How can a small protein grip a surface that mixes greasy side chains with clustered acids? Nonpolar groups need a close fit, while charged groups need partners to replace the water they shed. Here a nanobody faces that problem on an asymmetrical bis(5'-nucleosyl)-tetraphosphatase from Candidatus Peregrinibacteria. Structures and outcomes alike come from computer prediction, not from experiment.

Target sequence: MSLILKTIGAILYRIENNQILYLLLQYPDKAWGFPKGIQDTGETFEQTAKREIWEETGIKKLELDTNHKFEFDYFCFYDGIKHHKFATLFLAKTEDKKVKISHEHLNFEWLNFEDALQKLTYDNNKRILKQAQEIIDKEKLGQ

Starting nanobody: DVQLVESGGGLVQPGGSLRLSCAASESIVSKITMAWYRQGPGEQRELVAVITSDGEIAYADSVKGRFTISRDNAKNMVYLLMSNLRPEDTAVYYCNRYHKGPWGQGTQVTVSS

Backbone model:
């Protein structure tokens, strides 16, 4: 029997010295991924993303890109229970670099694309990071 | 911040029953995924049961068939009914939002002959 969970979050990035840096968190199972968490009933996906980013990182000022969201599902084991997770991630920009991780996370890092790609644990997140980088690059060129 | 307060623990004989209660400081039980965890002496905290806002339930194998998680949205409460208790069920029991911290003080359950 698997527990079905809907999680929403963001590929959170900032720009420092003309370089894109992504925020990754280390979860209790030691996997590295993007900030995300379980949707509360009555929230929109955008509301969940902003709340979970605030709760998990302390970052409140962010610019969600409602035109770009990434959806995927996967199975994992946690607490001896099989989970079937349906994830939705938005692309989100912040000017803030200070992070206060929530009690349940082990660590965080701001990483450039190459280092983030290597650090991410799961292939779905790696694929999505590549797509996010392409979108950000195109937006910079179209300015 | 939502505060969650556990109660209902105590000393019980093997084969006995207890009902644990989790009171939330806000009317949010119907909106969030709630869980019971336990931590025995010298052990890591482990999941006991989960109830999602849309009514999905999961149990750890060690308690399946003996424990029942439930929710009363009108009272803003989550319960854990524990039946056929065994000495290895001795632990501090915690309720929380699933995959969230921090942790409260919990409620002690001691199963001893």
């Amino acid at each position: 029997m698997s527990l079905i969970l809907k999680t929403i979050g963001a590929i959170l990035y900032r720009i420092e010295n003309n370089q894109i840096l992504y925020l990754l968190l280390q979860y209790p199972d030691k996997a590295w991924g993007f900030p995300k968490g379980i949707q509360d009933t009555g929230e929109t996906f955008e509301q969940t993303a902003k709340r979970e980013i605030w709760e998990e990182t302390g970052i409140k000022k962010l610019e969600l890109d409602t035109n770009h969201k990434f959806e995927f599902d996967y199975f994992c084991f946690y607490d001896g229970i099989k989970h079937h997770k349906f994830a939705t991630l938005f692309l989100a920009k912040t000017e803030d670099k200070k992070v206060k991780i929530s009690h349940e996370h082990l660590n965080f890092e701001w990483l450039n694309f190459e280092d983030a790609l290597q650090k991410l644990t799961y292939d779905n997140n790696k694929r999505i990071l590549k797509q996010a980088q392409e979108i950000i690059d195109k937006e910079k060129l179209g300015q | 911040d939502v505060q969650l307060v556990e109660s209902g623990g105590g000393l019980v004989q093997p084969g006995g029953s207890l009902r644990l209660s989790c009171a939330a400081s806000e009317s949010i039980v119907s909106k969030i995924t709630m869980a019971w965890y336990r931590q025995g002496p010298g052990e890591q905290r482990e999941l006991v049961a989960v109830i999602t806002s849309d009514g999905e339930i999961a149990y750890a194998d060690s308690v399946k068939g003996r424990f029942t998680i439930s929710r009363d949205n009108a009272k803003n409460m989550v319960y854990l009914l524990m039946s056929n208790l065994r000495p290895e069920d001795t632990a501090v029991y915690y309720c929380n939002r699933y995959h969230k911290g921090p942790w409260g003080q919990g409620t002690q359950v001691t199963v001893s002959s």

Numbering is sequential along each chain, and residues are the nanobody's unless assigned to the target. Each variant is built on and compared with the template, the best design so far.

Does Y98I, in CDR3, give the target a stronger partner? No, an equivalent one is predicted. Tyrosine rests against target L3, L5, I38 and H83 and hydrogen-bonds to that histidine. Isoleucine only grazes target I38 and H83, but neighbouring H99 takes over the hydrogen bond, perhaps compensating. The template keeps Y98.

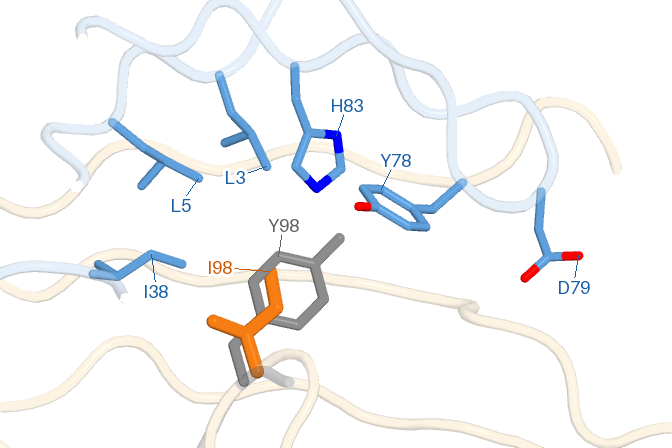
Y98I near target L3, L5, I38 and H83, with the old side chain gray, the new one orange and target residues blue. Each close-up shows one of several predicted models, with close polar atoms joined by dashes; the text follows the consensus of the predictions, so the two can differ.

Consider K31A in CDR1 with R97W in CDR3. Do they raise, lower or preserve binding? They lower predicted binding sharply, and the model cannot place the nanobody reliably. K31 bonds to target T41 through its backbone, which alanine retains, whereas tryptophan cannot replace R97's salt bridges to target D40 and E55. That makes R97W the likelier culprit, though neither substitution is tested alone.

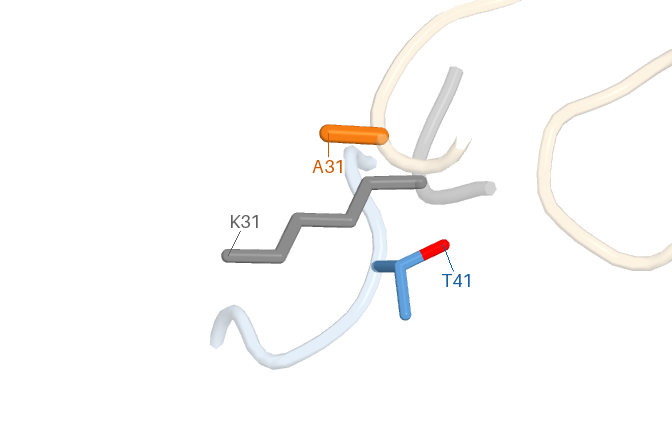
K31A beside target T41.

How do I28T in CDR1 and S53N in CDR2 affect complex formation? It is predicted to be favoured. Position 28 makes no lasting contact either way. N53 keeps serine's hydrogen bond to target T41 and adds one to the backbone of target Q39. The amide's longer reach plausibly helps, although its effect is not isolated. Both substitutions enter the template.

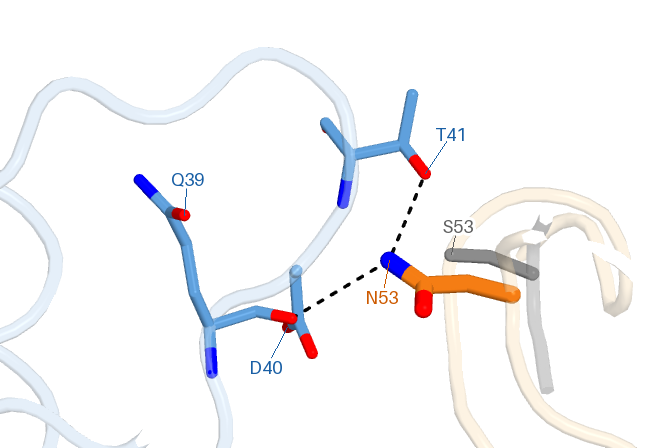
S53N with target Q39, D40 and T41.

What is the expected outcome of V50M, in CDR2? Binding is likely impaired. Both side chains lie against target L3, but with methionine, Y98 gains contact with target Y78 and T33 loses target I38. The longer chain may disturb the surrounding fit, and the template keeps valine.

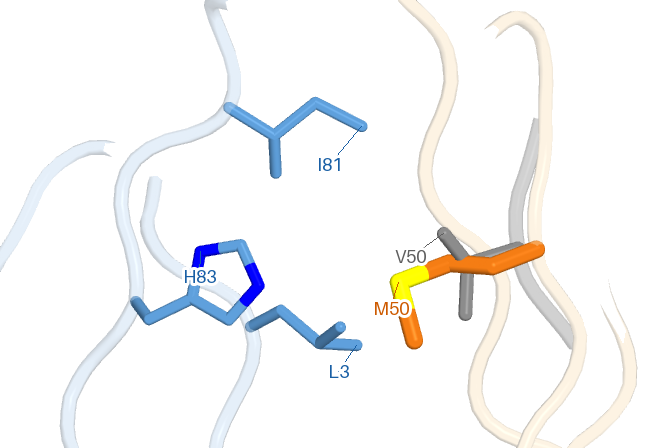
V50M with target L3, I81 and H83.

Does K31R with E56R, in CDR2, make a stronger partner? No, a comparable one is predicted, and the template stands. R31 reproduces lysine's contacts with target T41. R56 trades glutamate's hydrogen bond to the backbone of target I4 for packing against that residue, possibly an even exchange.

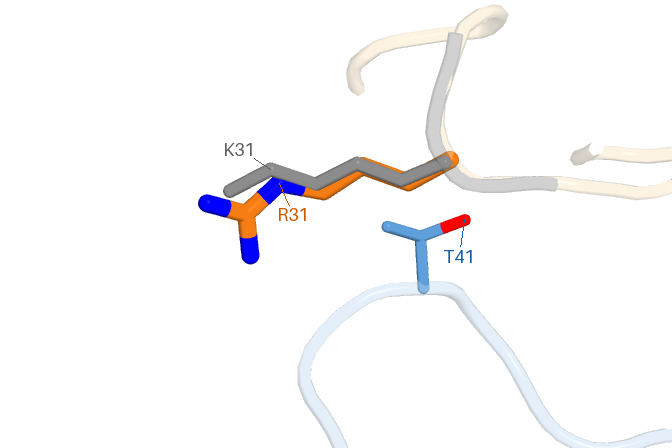
K31R next to target T41.

Take T33N, in CDR1. Does binding rise, fall or hold? It falls steeply in the prediction, leaving no trustworthy complex. Threonine sits against target I38. Asparagine is more polar and lacks its methyl group, so it may suit this greasy spot poorly or unsettle the loop.

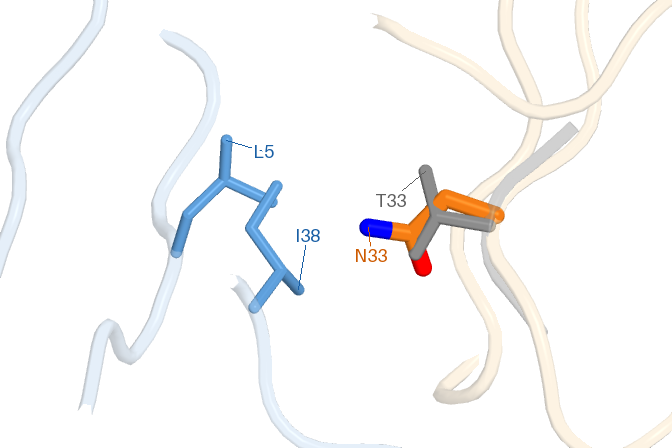
T33N near target L5 and I38.

What does K31R alone do to complex formation? It is predicted to leave it essentially unaffected. Packing against target T41 persists, as does the backbone hydrogen bond, which either residue can supply. This suggests that E56R is also roughly neutral in the earlier pair. The template keeps K31.

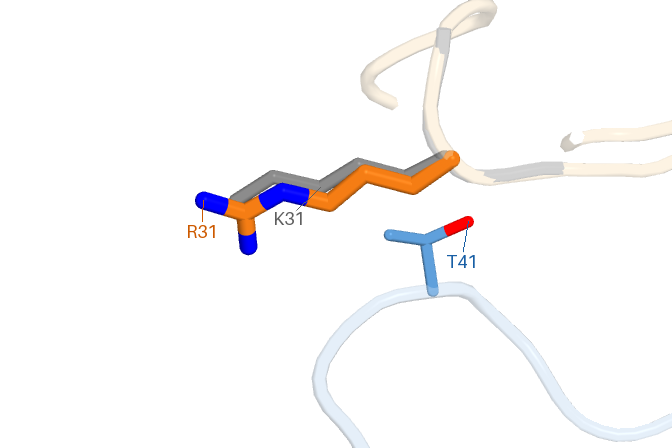
The single substitution K31R with target T41.

How is E56Q expected to compare with the template? Binding is likely improved. Glutamine keeps the hydrogen bond to the backbone of target I4 and also packs against that residue, whereas glutamate and arginine each do only one. Framework L47 gains a backbone hydrogen bond to target D79, while T33 and T52 lose contact with target I38 and L3, respectively. A neutral amide may be easier to bury here than a charge. Q56 joins the template.

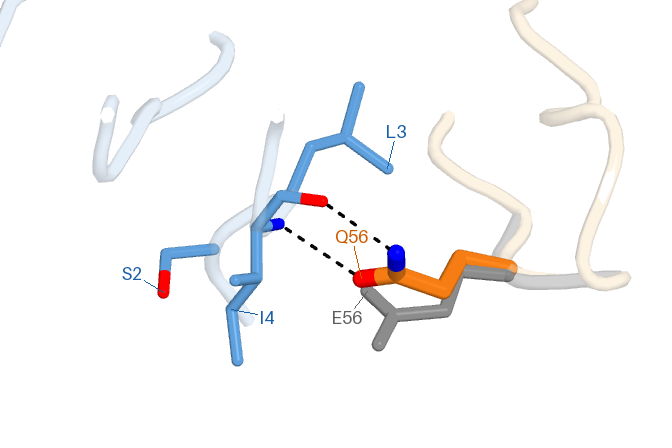
E56Q with target S2, L3 and I4.

Would Y98Q with G101Q, both in CDR3, give a stronger partner? No, a much weaker one is predicted. Q98 merely brushes target L5, I38 and H83, and Q101 loses glycine's backbone hydrogen bond to target E104. A polar group on a greasy patch or a less flexible loop could each be responsible.

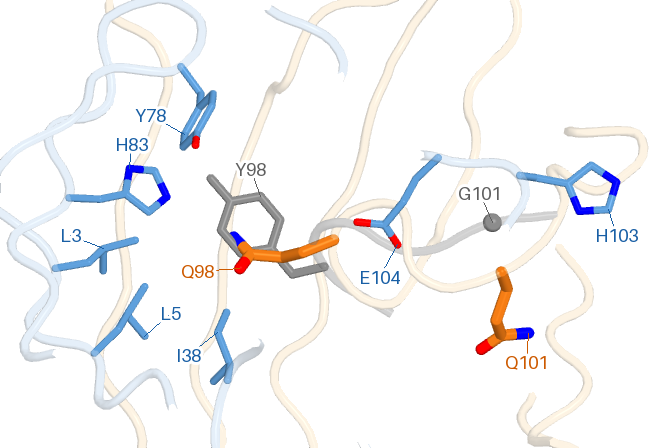
Y98Q and G101Q with target L5, I38, H83 and E104.

Consider R97H with Y98F. Is binding raised, lowered or preserved? It is greatly lowered in the model. Histidine, shorter and mostly uncharged, loses arginine's salt bridges to target D40 and E55. Phenylalanine still meets target I38 and H83 but has no hydroxyl for hydrogen bonding. K100 also loses a salt bridge to target E56. Lost charge pairing probably matters, but the two substitutions cannot be separated.

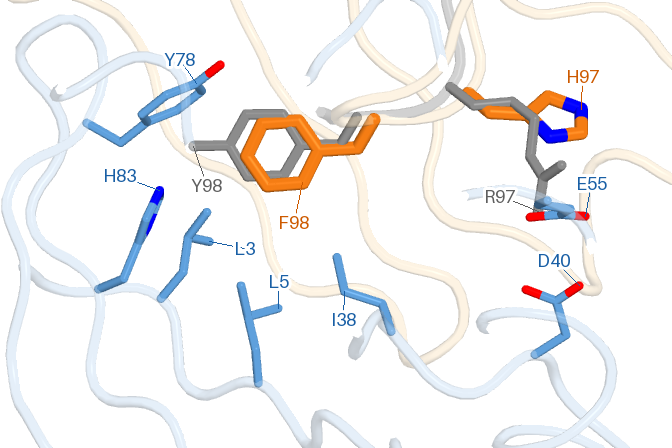
R97H and Y98F with target I38, D40, E55 and H83.

What happens to complex formation with S30R, in CDR1, and N53R? It is predicted to be strongly disfavoured. Position 30 hardly reaches target T41 either way, and R53 keeps asparagine's hydrogen bonds while adding another to target Q39. Yet Y98 loses target L5 and I38, and K100 loses target E56. The bulky arginines may shift the nanobody, trading a local gain for distant losses.

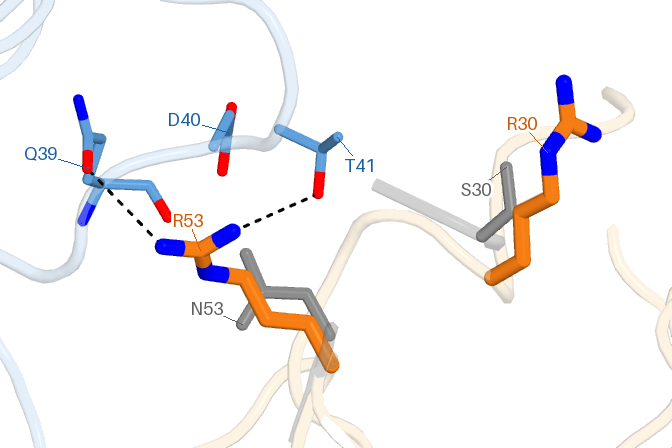
S30R and N53R with target Q39, D40 and T41.

What outcome is expected for Y98L? Binding is likely improved, and L98 enters the template. Leucine gives up tyrosine's contacts with target L5 and H83 but stays against target I38. H99 now packs on and hydrogen-bonds to target H83, and framework E46 meets target D79. Isoleucine allows a similar rearrangement on the earlier template without a gain, so leucine's closer fit to target I38 may be the difference.

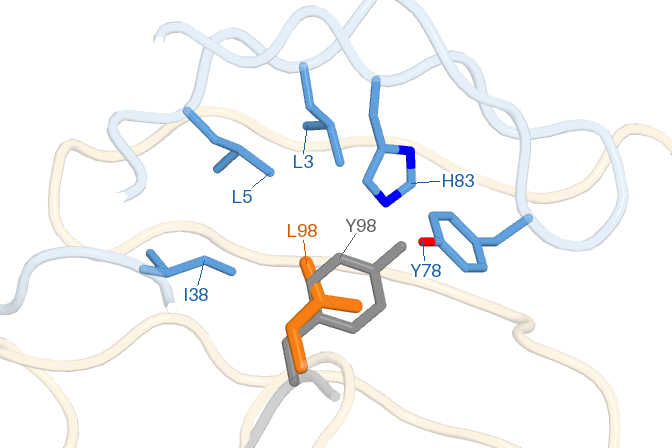
Y98L with target L5, I38 and H83.

Does K100N, in CDR3, offer the target a stronger partner? No, a weaker one is predicted. Although close to the positive target R51, lysine forms salt bridges with target E52, E55, E56 and E104. Short, neutral asparagine only skims target E55 and E104, and R97 loses its bridge to target E55 too. This acidic cluster appears to need a positive charge.

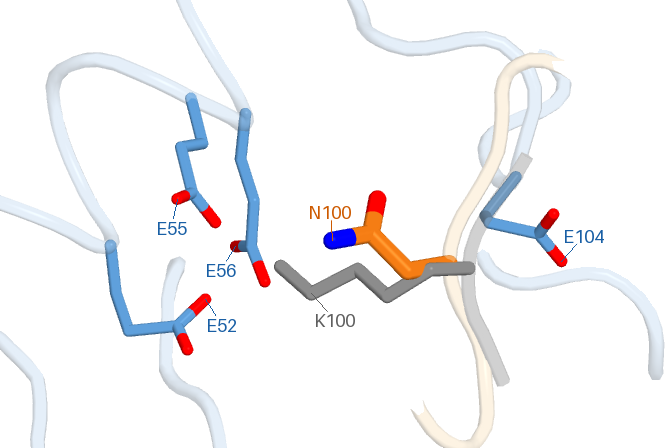
K100N with target E52, E55, E56 and E104.

Take L98F with P102F, in CDR3. Do they raise, lower or preserve binding? They lower it markedly, by prediction. F98 leaves target I38 for target Y78 and H83, and H99 loses its hold on that histidine. F102 rests on target H103 as proline does. The ring at 98 may displace H99, though losing proline's rigidity could also hurt.

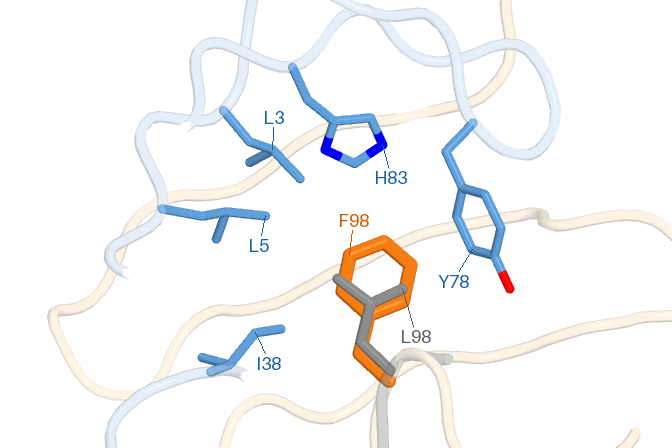
L98F with target I38, Y78 and H83.

How does K100H affect complex formation? It is predicted to be disfavoured. Like asparagine, histidine makes only glancing contact with target E55 and E104, and the salt bridges of both K100 and R97 disappear. It probably lacks the reach and dependable charge of lysine, which stays in the template.

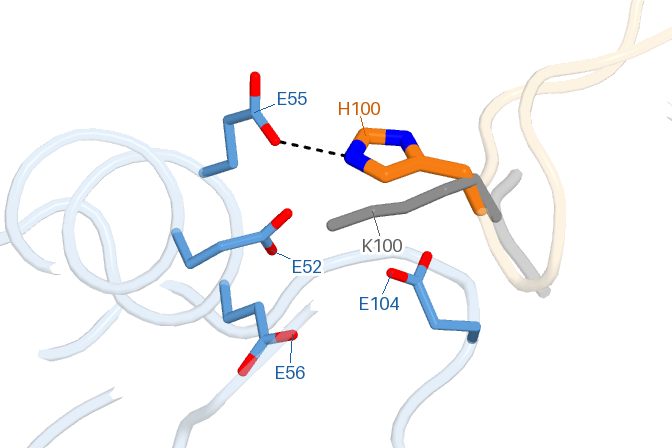
K100H with target E52, E55, E56 and E104.

How should Y59W, in CDR2, with L98R compare with the template? Binding is likely to be severely impaired. Y59 grazes target I81, while W59 lies against target M1. R98 keeps contact with target I38 and hydrogen-bonds to target H83, but H99 loses that partner and K100 loses target E104. A charge beside the greasy patch may be costly, though tryptophan's share is unknown.

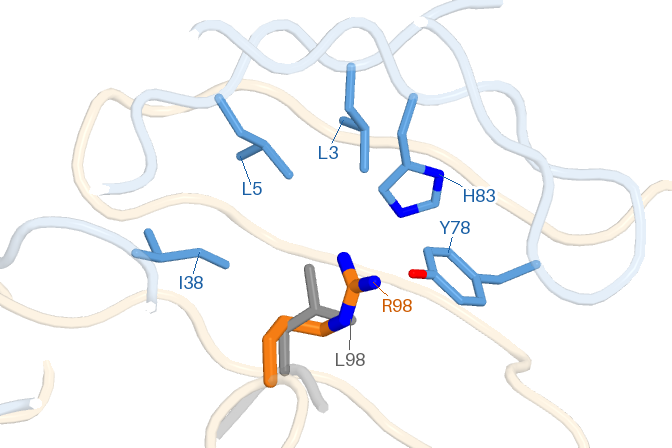
L98R with target L5, I38 and H83.

Does A58I, in CDR2, with L98N give a stronger partner? No, a far weaker one is predicted, with no dependable docking arrangement. In the template, A58 touches target L3 and L98 touches target I38. Isoleucine might crowd the first contact and polar asparagine might spoil the second, but there are no reliable new contacts to decide between them.

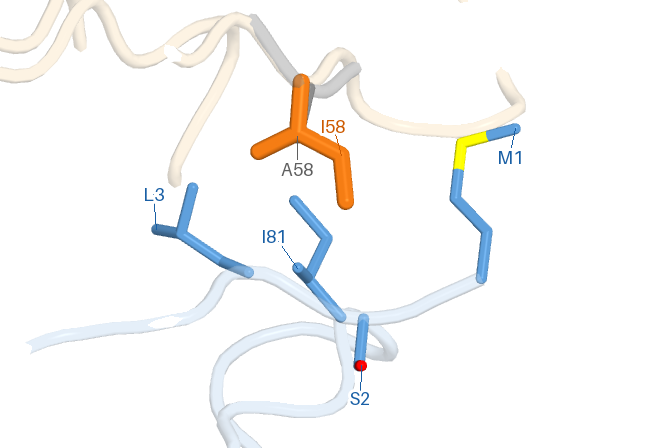
A58I near target M1, S2, L3 and I81.

The best design overall carries I28T, S53N, E56Q and Y98L. It has a confidently modelled interface and is predicted to bind far better than the starting nanobody.

Final nanobody: DVQLVESGGGLVQPGGSLRLSCAASESTVSKITMAWYRQGPGEQRELVAVITNDGQIAYADSVKGRFTISRDNAKNMVYLLMSNLRPEDTAVYYCNRLHKGPWGQGTQVTVSS

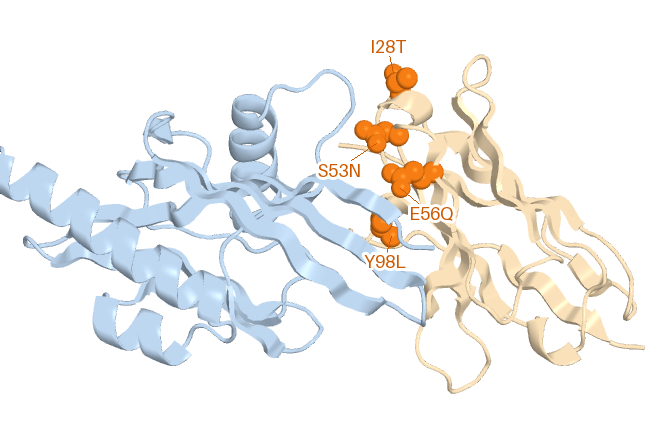
The whole final complex, with the target pale blue, the nanobody pale orange and the side chains that differ from the start as orange spheres.

What, then, does this target want? The predictions favour long, positive side chains facing its acidic cluster: K100, supported by single substitutions, and R97, supported less directly. On the greasy patch they favour modest nonpolar groups, with V50 and A58 against target L3 and L98 against target I38, leaving H99 room to pair with target H83. Neutral amides suit the exposed backbone, with N53 at target Q39 and Q56 at target I4. L47 on target D79 and I81, G101 on target E104 and P102 on target H103 complete the grip, while position 31 accepts lysine or arginine.

The predictions argue against removing the charge at 100, lengthening V50 to methionine or replacing T33 with asparagine. With less certainty, because the substitutions come in pairs, they also discourage neutral residues at 97, polar or charged replacements or phenylalanine at 98, and arginines at both 30 and 53.